# Mutating a minibinder against a Rhizobium DUF6950 protein

The target is a DUF6950 domain-containing protein from Rhizobium.

Target sequence, possibly a single domain: MLIKDYVERRVKFRWGGVGGEDCTTWCGTYAFMLTGRDPAEAFRGTYDSAEGARAIVDTAGGLAELVGPLLVGQGWRRVQQPSTGDMAVIRTLVDFEGSEAAESNVSALCFGPLWSVLGPAGPGGIAHRKAQLVACWRWSR

Starting minibinder: NEKDGAFLSEEQWRFYLAFVEFFEENRHGITEAEEERLEELFNKVFPDIDYEEAYEFFLELLQ

Backbone model:
């Protein structure tokens, strides 16, 4: 199962996803491995900080507004109920900077009953009931 | 704590991946007694995950 092997990989957290991954480019790399196309290609490497990431997201009007058109343009379809292997934007309580955890929109992969999200210490899991689903997309052949 | 965020602890995450691997390695199934012990352990370790949903996922791994 591709997603199981993917979430077990060691990954260095790095804003911008060059020489590492952030929560969004990590999902983009999964999409590339699954489909051959990286939805994060348009912005990967154009920022190297939390502030830079926030600026890109804000310009698009939100994280789902940033990644959704890119995913749909590459053949992912919007779905209402998540299944394993889906990509999502979720809202949940996280801490990427070593400060106090705060509610944020983050990119995630659906991994059974968990959202898998790249955190500062590597891939991790968040129970579905601990997150609000903002949007979800599925790759269909 | 409310301050700890939504992530599973690193220990919980490793245990979850071990559960996934166990079910992949035991495709032929497990005894009813083994399943009951696993459910008890699962519920103790993962208070925020519904065992039924996790079991459905484990069944997908067997296909």
């Amino acid at each position: 199962m591709l997603i199981k092997d993917y979430v077990e990989r060691r990954v260095k957290f790095r804003w911008g996803g060059v020489g590492g991954e952030d929560c969004t480019t990590w999902c983009g790399t999964y999409a590339f491995m699954l489909t051959g196309r990286d939805p994060a290609e348009a912005f990967r490497g154009t920022y190297d900080s939390a502030e830079g990431a926030r600026a890109i997201v804000d310009t698009a009007g939100g994280l789902a507004e940033l990644v959704g058109p890119l995913l749909v343009g590459q053949g992912w379809r919007r779905v209402q109920q998540p299944s394993t292997g889906d990509m999502a934007v979720i809202r949940t309580l996280v801490d990427f900077e070593g400060s106090e955890a705060a509610e944020s929109n983050v990119s995630a992969l659906c991994f059974g009953p968990l959202w898998s999200v790249l955190g500062p210490a590597g891939p991790g899991g968040i129970a579905h009931r601990k997150a609000q689903l903002v949007a979800c997309w599925r790759w269909s052949r | 704590n409310e301050k700890d965020g939504a992530f599973l602890s690193e220990e919980q995450w490793r245990f979850y991946l071990a559960f996934v691997e166990f079910f992949e390695e035991n495709r032929h199934g497990i005894t009813e007694a083994e399943e009951e012990r696993l459910e008890e352990l699962f519920n103790k370790v993962f208070p925020d995950i519904d065992y039924e949903e996790a079991y459905e996922f484990f069944l997908e791994l067997l296909q």

All structures and changes in binding described here come from computation, not measurement.

## E2D

Binder E2, in the N-terminal loop, only grazes target L93. What does shortening it to aspartate do?

Predicted binding is essentially unchanged, and the starting design remains the current lead. D2 keeps the charge and merely brushes target L93 and A101, so little is at stake.

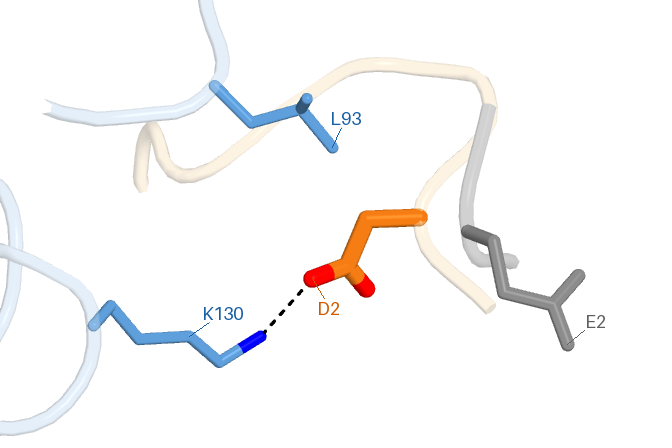
E2D near target L93 and K130, with the old side chain gray, the new one orange and target residues blue. These views use one predicted model apiece and draw its polar contacts as dashes; the text counts only contacts that most of the models share.

## Y16F

Y16, on the binder's first helix, rests against target F111, P113 and L114. How does the complex respond to removing its hydroxyl?

The mutation is predicted to stabilize the complex, and this variant becomes the current lead. F16 touches the same residues. The patch is nonpolar, so the likely gain is keeping the ring without having to strip water from a hydroxyl.

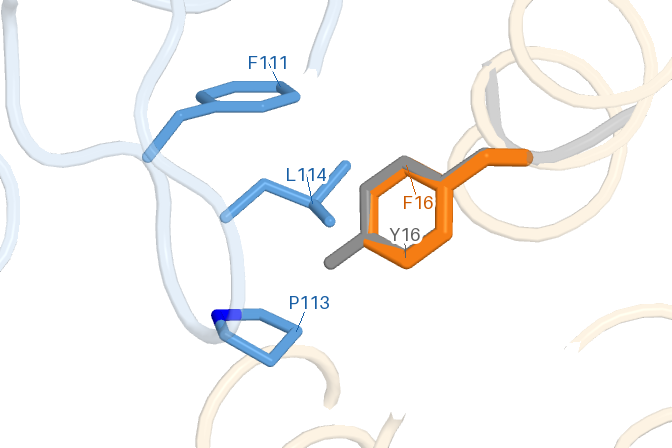
Y16F with target F111, P113 and L114.

## G5T/E24L/G29V

Binder G5 skims target L93 and A101, E24 on the first helix forms a salt bridge with target K4, and loop residue G29 has no lasting contact. What follows from changing all three?

The combination is computed to be favorable and is carried forward as the current lead. T5 now meets target V94, L24 lies against K4, and V29 stays off the interface. Binder E21 takes over the salt bridge to K4, while binder L61 loses target M1. Added nonpolar contact may explain the gain, but no single mutation can be credited.

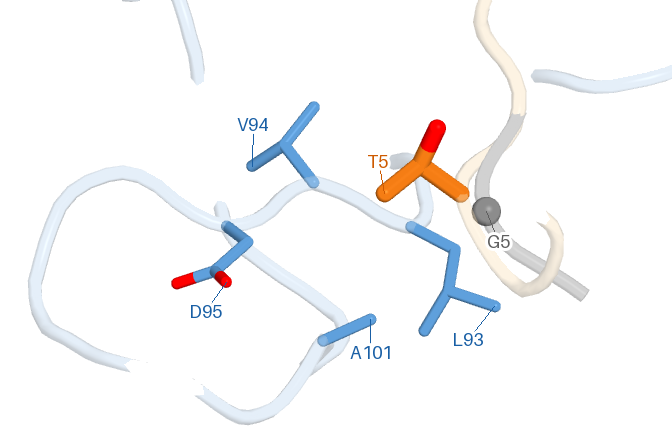
G5T with target L93, V94, D95 and A101.

## A6S/L8M/V20M

In the binder's loop, A6 touches target L93 and I126, and L8 touches L114 and G125; their backbones hydrogen-bond to L93 and G125, respectively. Helical V20 contacts target K4. How do a serine and two methionines fare?

The variant is computed to be neutral, so the current lead stays. Both backbone bonds survive. S6 adds hydrogen bonds to target T92 and L93, M8 reproduces leucine's contacts, and M20 also reaches target F111. The new polar bonds may simply replace bonds to water.

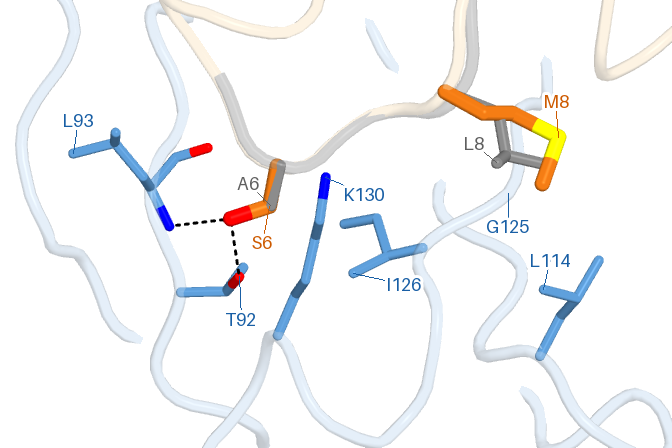
A6S/L8M with target T92, L93, L114, G125, I126 and K130.

## F16I

Binder F16 covers target F111, P113 and L114. What happens with isoleucine, another hydrophobic residue?

This mutation is predicted to destabilize the complex and is dropped. I16 retains only L114, although binder F7 picks up target F96. A shorter, branched side chain apparently cannot span the patch as the ring does.

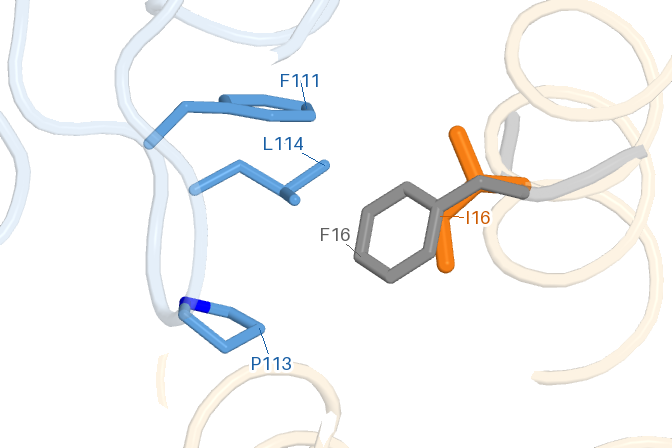
F16I with target F111, P113 and L114.

## D4W/L17E/L24M

Binder D4 lies at the fringe of target L93 and A101. On the first helix, L17 contacts target E8 and F111, and L24 contacts K4. Which way do these mutations move binding?

Together they are computed to be strongly unfavorable and are discarded. E17 loses F111 and brings a negative charge close to target E8. W4 hardly reaches L93, M24 keeps K4, and binder A6 loses side-chain contact with L93. Repulsion at position 17 is a plausible cause, though it is not tested alone.

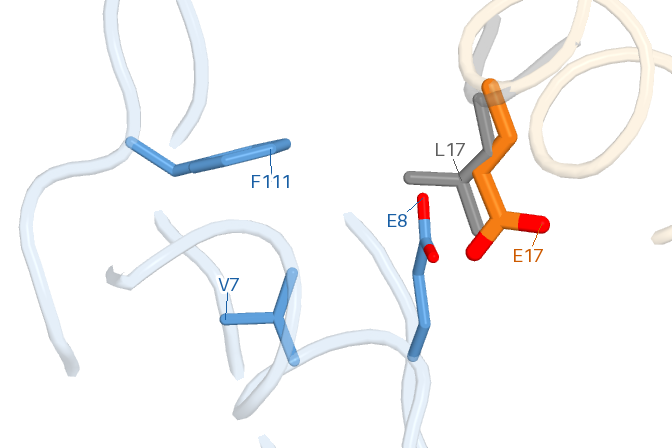
L17E with target V7, E8 and F111.

## A6F/F16Y/A54V

Binder A6 sits against target L93 and I126, F16 against F111, P113 and L114, and A54, on the third helix, just brushes P113. What comes of enlarging each?

The prediction is a large destabilization of the complex, and the current lead stands. F6 trades I126 for target K130, while Y16 and V54 keep their predecessors' contacts. Binder D48 loses its salt bridge to K130, and L24 loses target K4. Restoring the hydroxyl at 16 undoes an earlier gain, and the bulky F6 may add to the cost by crowding K130.

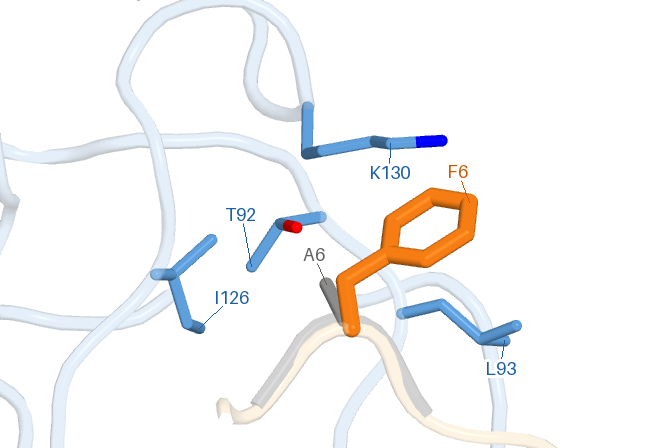
A6F with target T92, L93, I126 and K130.

## W13Y/L17R/E60K

W13, on the binder's first helix, nestles among target V7, F111, L114 and P123 to G125, hydrogen-bonding to the P123 backbone. L17 touches target E8 and F111, and E60 grazes T84. What is the effect of this trio?

It is computed to be unfavorable and is not kept. Y13 loses V7, F111 and the hydrogen bond, suggesting that tyrosine cannot match the indole's reach and NH placement. R17 touches E8 without forming a salt bridge and gives up F111, and K60 has no stable contact. The blame may be shared.

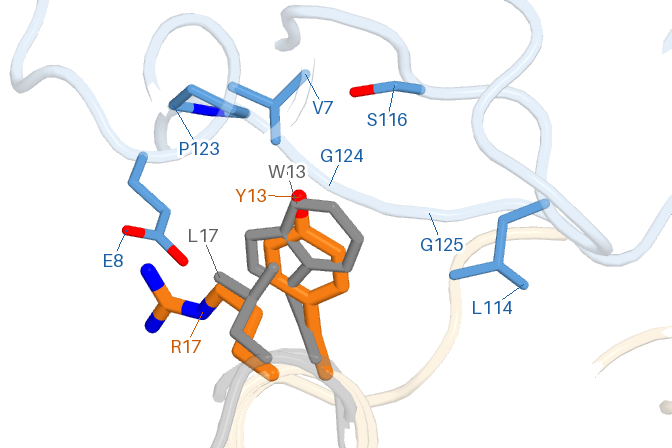
W13Y/L17R with target V7, E8, L114 and P123 to G125.

## L17H/E21A/L24F

Along the binder's first helix, L17 meets target E8 and F111, E21 pairs with K4 while lying near the like-charged E8, and L24 leans on K4. How does this stretch respond to remodeling?

The variant is predicted to destabilize the complex, leaving the current lead in place. H17 adds target V7 and F24 adds target L2, while A21 lets go of the target. More contacts evidently do not guarantee a gain. A polar histidine beside F111 or the missing salt bridge could contribute, but the effects cannot be separated.

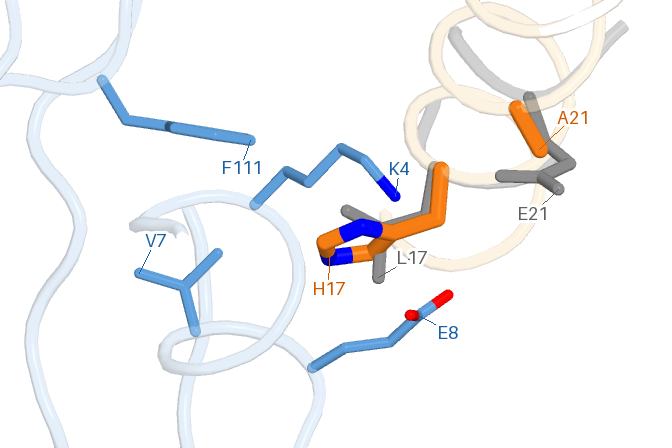
L17H/E21A with target K4, V7, E8 and F111.

## F7L/L8V/F16E

Binder F7 lies against target V117, G124 and I126. L8 contacts L114 and bonds to the G125 backbone, and F16 covers F111, P113 and L114. What do two smaller hydrophobic residues and an acid do here?

They are computed to be highly unfavorable and are rejected. L7 stays engaged, but V8 loses its backbone bond and E16 leaves the target. Binder W13 also loses F111 and its bond to P123, and a new salt bridge from binder E10 to target R10 does not make up for it. Putting a charge at the nonpolar patch probably contributes to this wider loosening.

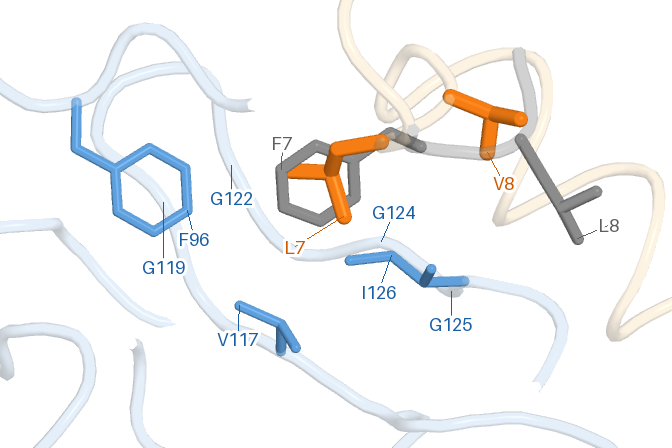
F7L/L8V with target F96, V117, G124, G125 and I126.

## E21K/D48N/E53G

Binder E21 forms a salt bridge with target K4. Loop residue D48 forms one with K130 and touches R129, while E53 skims P113. How much does replacing these acids matter?

Predicted binding holds about level, and the current lead is retained. Both salt bridges vanish: K21 only grazes K4, and N48 keeps just R129. G53 has no firm contact. These ion pairs may be worth little in water, or ending the repulsion between E21 and target E8 may offset their loss.

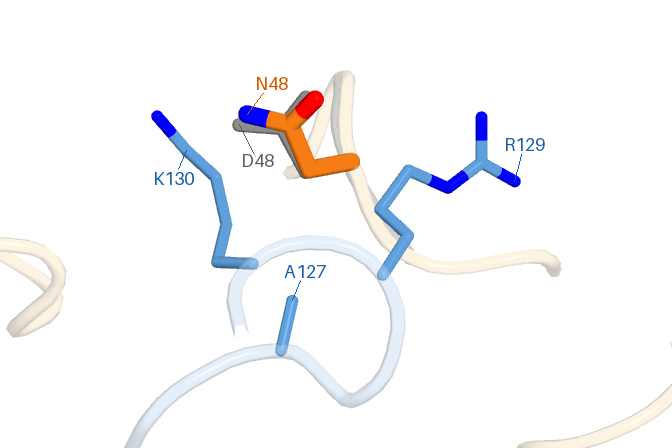
D48N with target A127, R129 and K130.

## T5Y/F16G/E21Q

Binder T5 touches target V94, F16 spans F111, P113 and L114, and E21 pairs with K4. What results from tyrosine, glycine and glutamine at these sites?

The set is predicted to destabilize the complex severely and is abandoned. No reliable binding arrangement emerges, so contacts cannot explain the result. G16 is a reasonable suspect, since glycine removes the ring and tends to weaken helices.

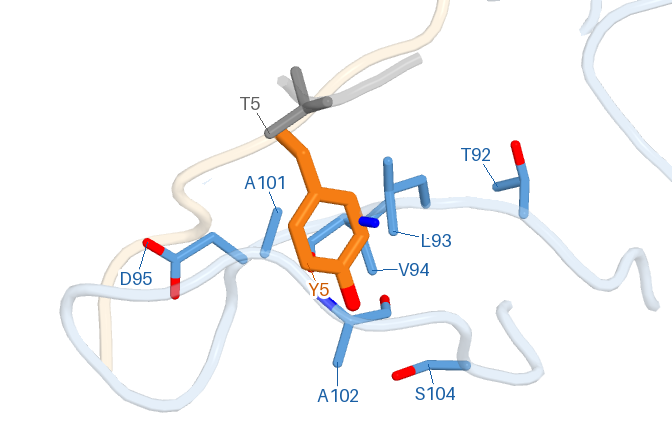
T5Y near target L93, V94, D95 and A101, with the variant overlaid on the current lead's pose.

## E2N

In the current lead, binder E2 has no persistent contact with the target. Does its charge matter?

The mutation is computed to be neutral and is not adopted. N2 is equally detached, consistent with this end of the loop lying outside the interface.

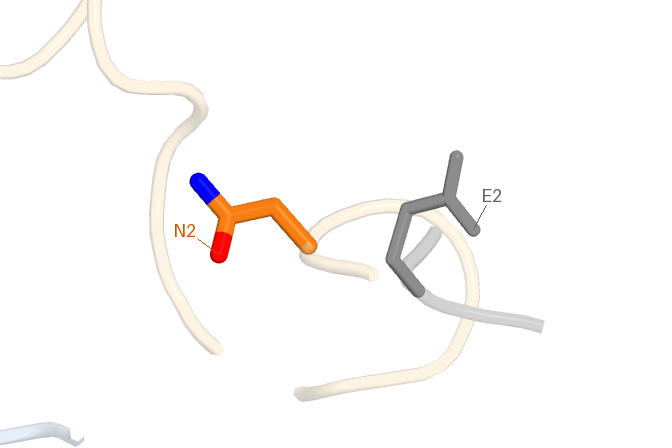
E2N, with no target residue near enough to draw.

## L8Y/I49V/E53K

Binder L8 contacts target L114 and G125, loop residue I49 contacts P113 and L114, and E53 is at the edge of P113. How do these mutations add up?

No appreciable change in binding is predicted, so the current lead continues. Y8 keeps the backbone bond to G125 and extends to target A127, V49 loses L114, and K53 remains marginal. Binder E60 also gains a hydrogen bond to target T84. Gains and losses may cancel, but position 8 appears to have room for a ring.

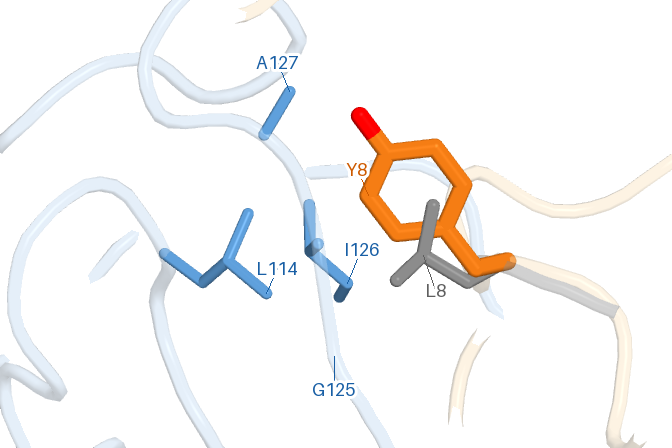
L8Y with target L114, G125, I126 and A127.

## A6G/P47V/D48F

Binder A6 touches target L93 and I126. In a later loop, P47 brushes target R129, and D48 touches R129 and pairs with K130. What is the outcome of changing both loops?

The variant is computed to be unfavorable and is set aside. G6 keeps only the backbone bond to L93, V47 drifts from the target, and F48 retains R129 without the salt bridge. An earlier variant tolerates losing that bridge, so the missing methyl at 6, looser loops or the bulk of F48 seem likelier causes.

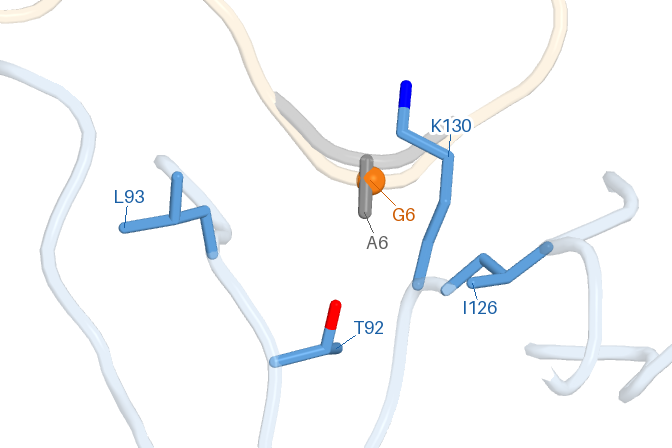
A6G with target T92, L93, I126 and K130.

## E21D

Binder E21 sits between target K4, its salt-bridge partner, and the acidic E8. What does a shorter acid change?

Computed binding stays much the same, as does the current lead. D21 preserves both the attraction and the repulsion, which probably explains the tie, although binder L24 slips off K4.

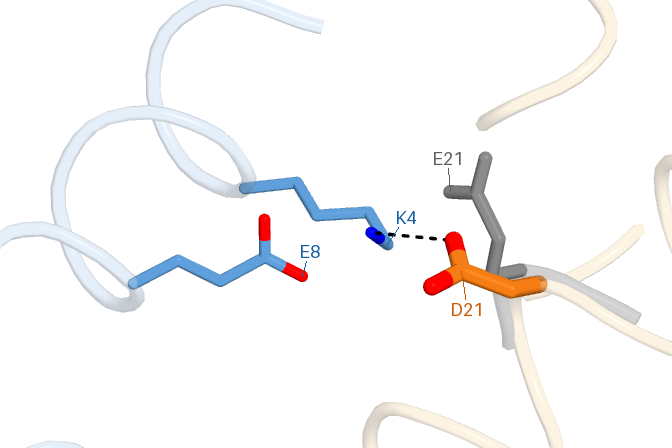
E21D with target K4 and E8.

## A6Q

Binder A6 contacts target L93 and I126 and bonds to the L93 backbone. How does the site receive a long polar side chain?

The effect is predicted to be neutral, and the mutation is left out. Q6 keeps the backbone bond and exchanges I126 for target K130. That bond needs no particular side chain, which may explain the tolerance.

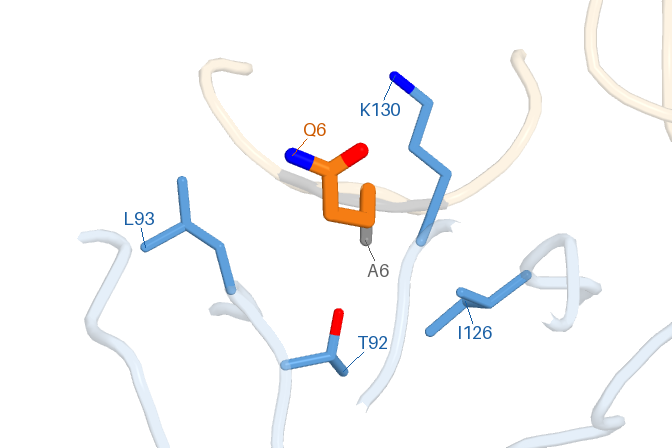
A6Q with target T92, L93, I126 and K130.

## F16A

Binder F16 lies across target F111, P113 and L114. What happens with alanine, a small residue that favors helices?

A destabilized complex is predicted, and F16 stays. A16 scarcely reaches L114, and new contacts from binder F7 and E53 to target F96 and P113 do not compensate. As with isoleucine, the likely cost is an uncovered nonpolar patch.

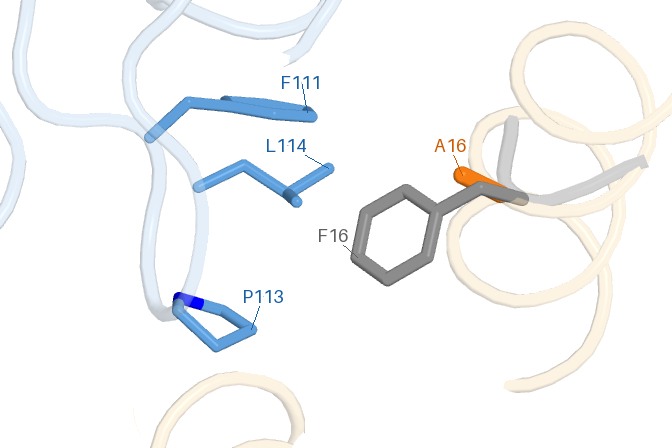
F16A with target F111, P113 and L114.

## T5K/D48W/E60T

Binder T5 touches target V94, D48 engages R129 and K130, and E60 grazes T84. Where do lysine, tryptophan and threonine take the design?

The combination is computed to be unfavorable and is not carried forward. K5 leaves V94 and makes a backbone-mediated hydrogen bond with K130. W48 spreads over target L114, A127 and R129 but lacks the salt bridge, and T60 is out of contact. Losing V94 and making this basic region's partners less negative may both count.

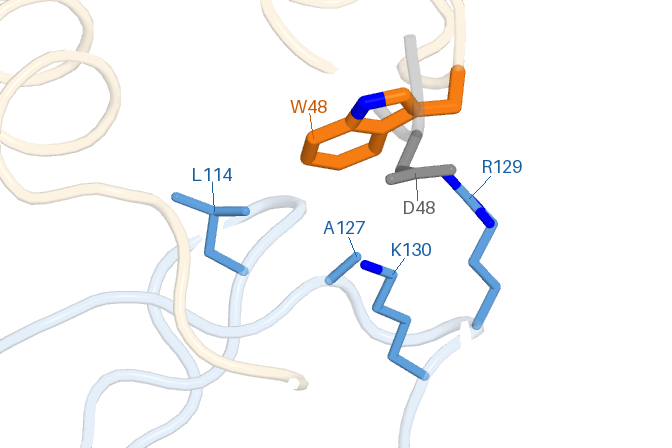
D48W with target L114, A127, R129 and K130.

## What the target wants

The best design carries Y16F and G5T/E24L/G29V. It is predicted to bind better than the start, with a confidently modeled interface.

Final minibinder: NEKDTAFLSEEQWRFFLAFVEFFLENRHVITEAEEERLEELFNKVFPDIDYEEAYEFFLELLQ

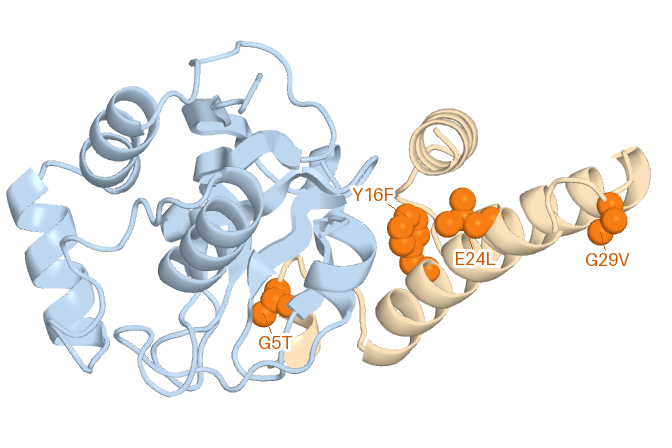
The final complex, with the target pale blue, the binder pale orange and side chains that differ from the start as orange spheres.

The predictions favor a nonpolar core around target F111, P113 and L114. The clearest preference is phenylalanine at binder position 16, which outperforms tyrosine, isoleucine and alanine in single mutations. Binder W13, L17, I49 and F57 complete this core. Keeping tryptophan at 13 and leucine at 17 looks safest, though their replacements appear only in combinations.

The predictions also favor preserving the backbone bonds from binder positions 6 and 8 to target L93 and G125, with F7 against V117 and I126. Position 6 accepts alanine, serine or glutamine, and position 8 accepts leucine, methionine or tyrosine. T5 beside target V94 and L24 beside K4 belong to a favorable set whose members are not tested singly.

Binder position 2 is permissive, and the salt bridges from 21 and 48 appear dispensable. The choices to avoid are small or charged residues at 16 and, less certainly, charges at 17, valine at 8, glycine or phenylalanine at 6, and large aromatic residues at 48.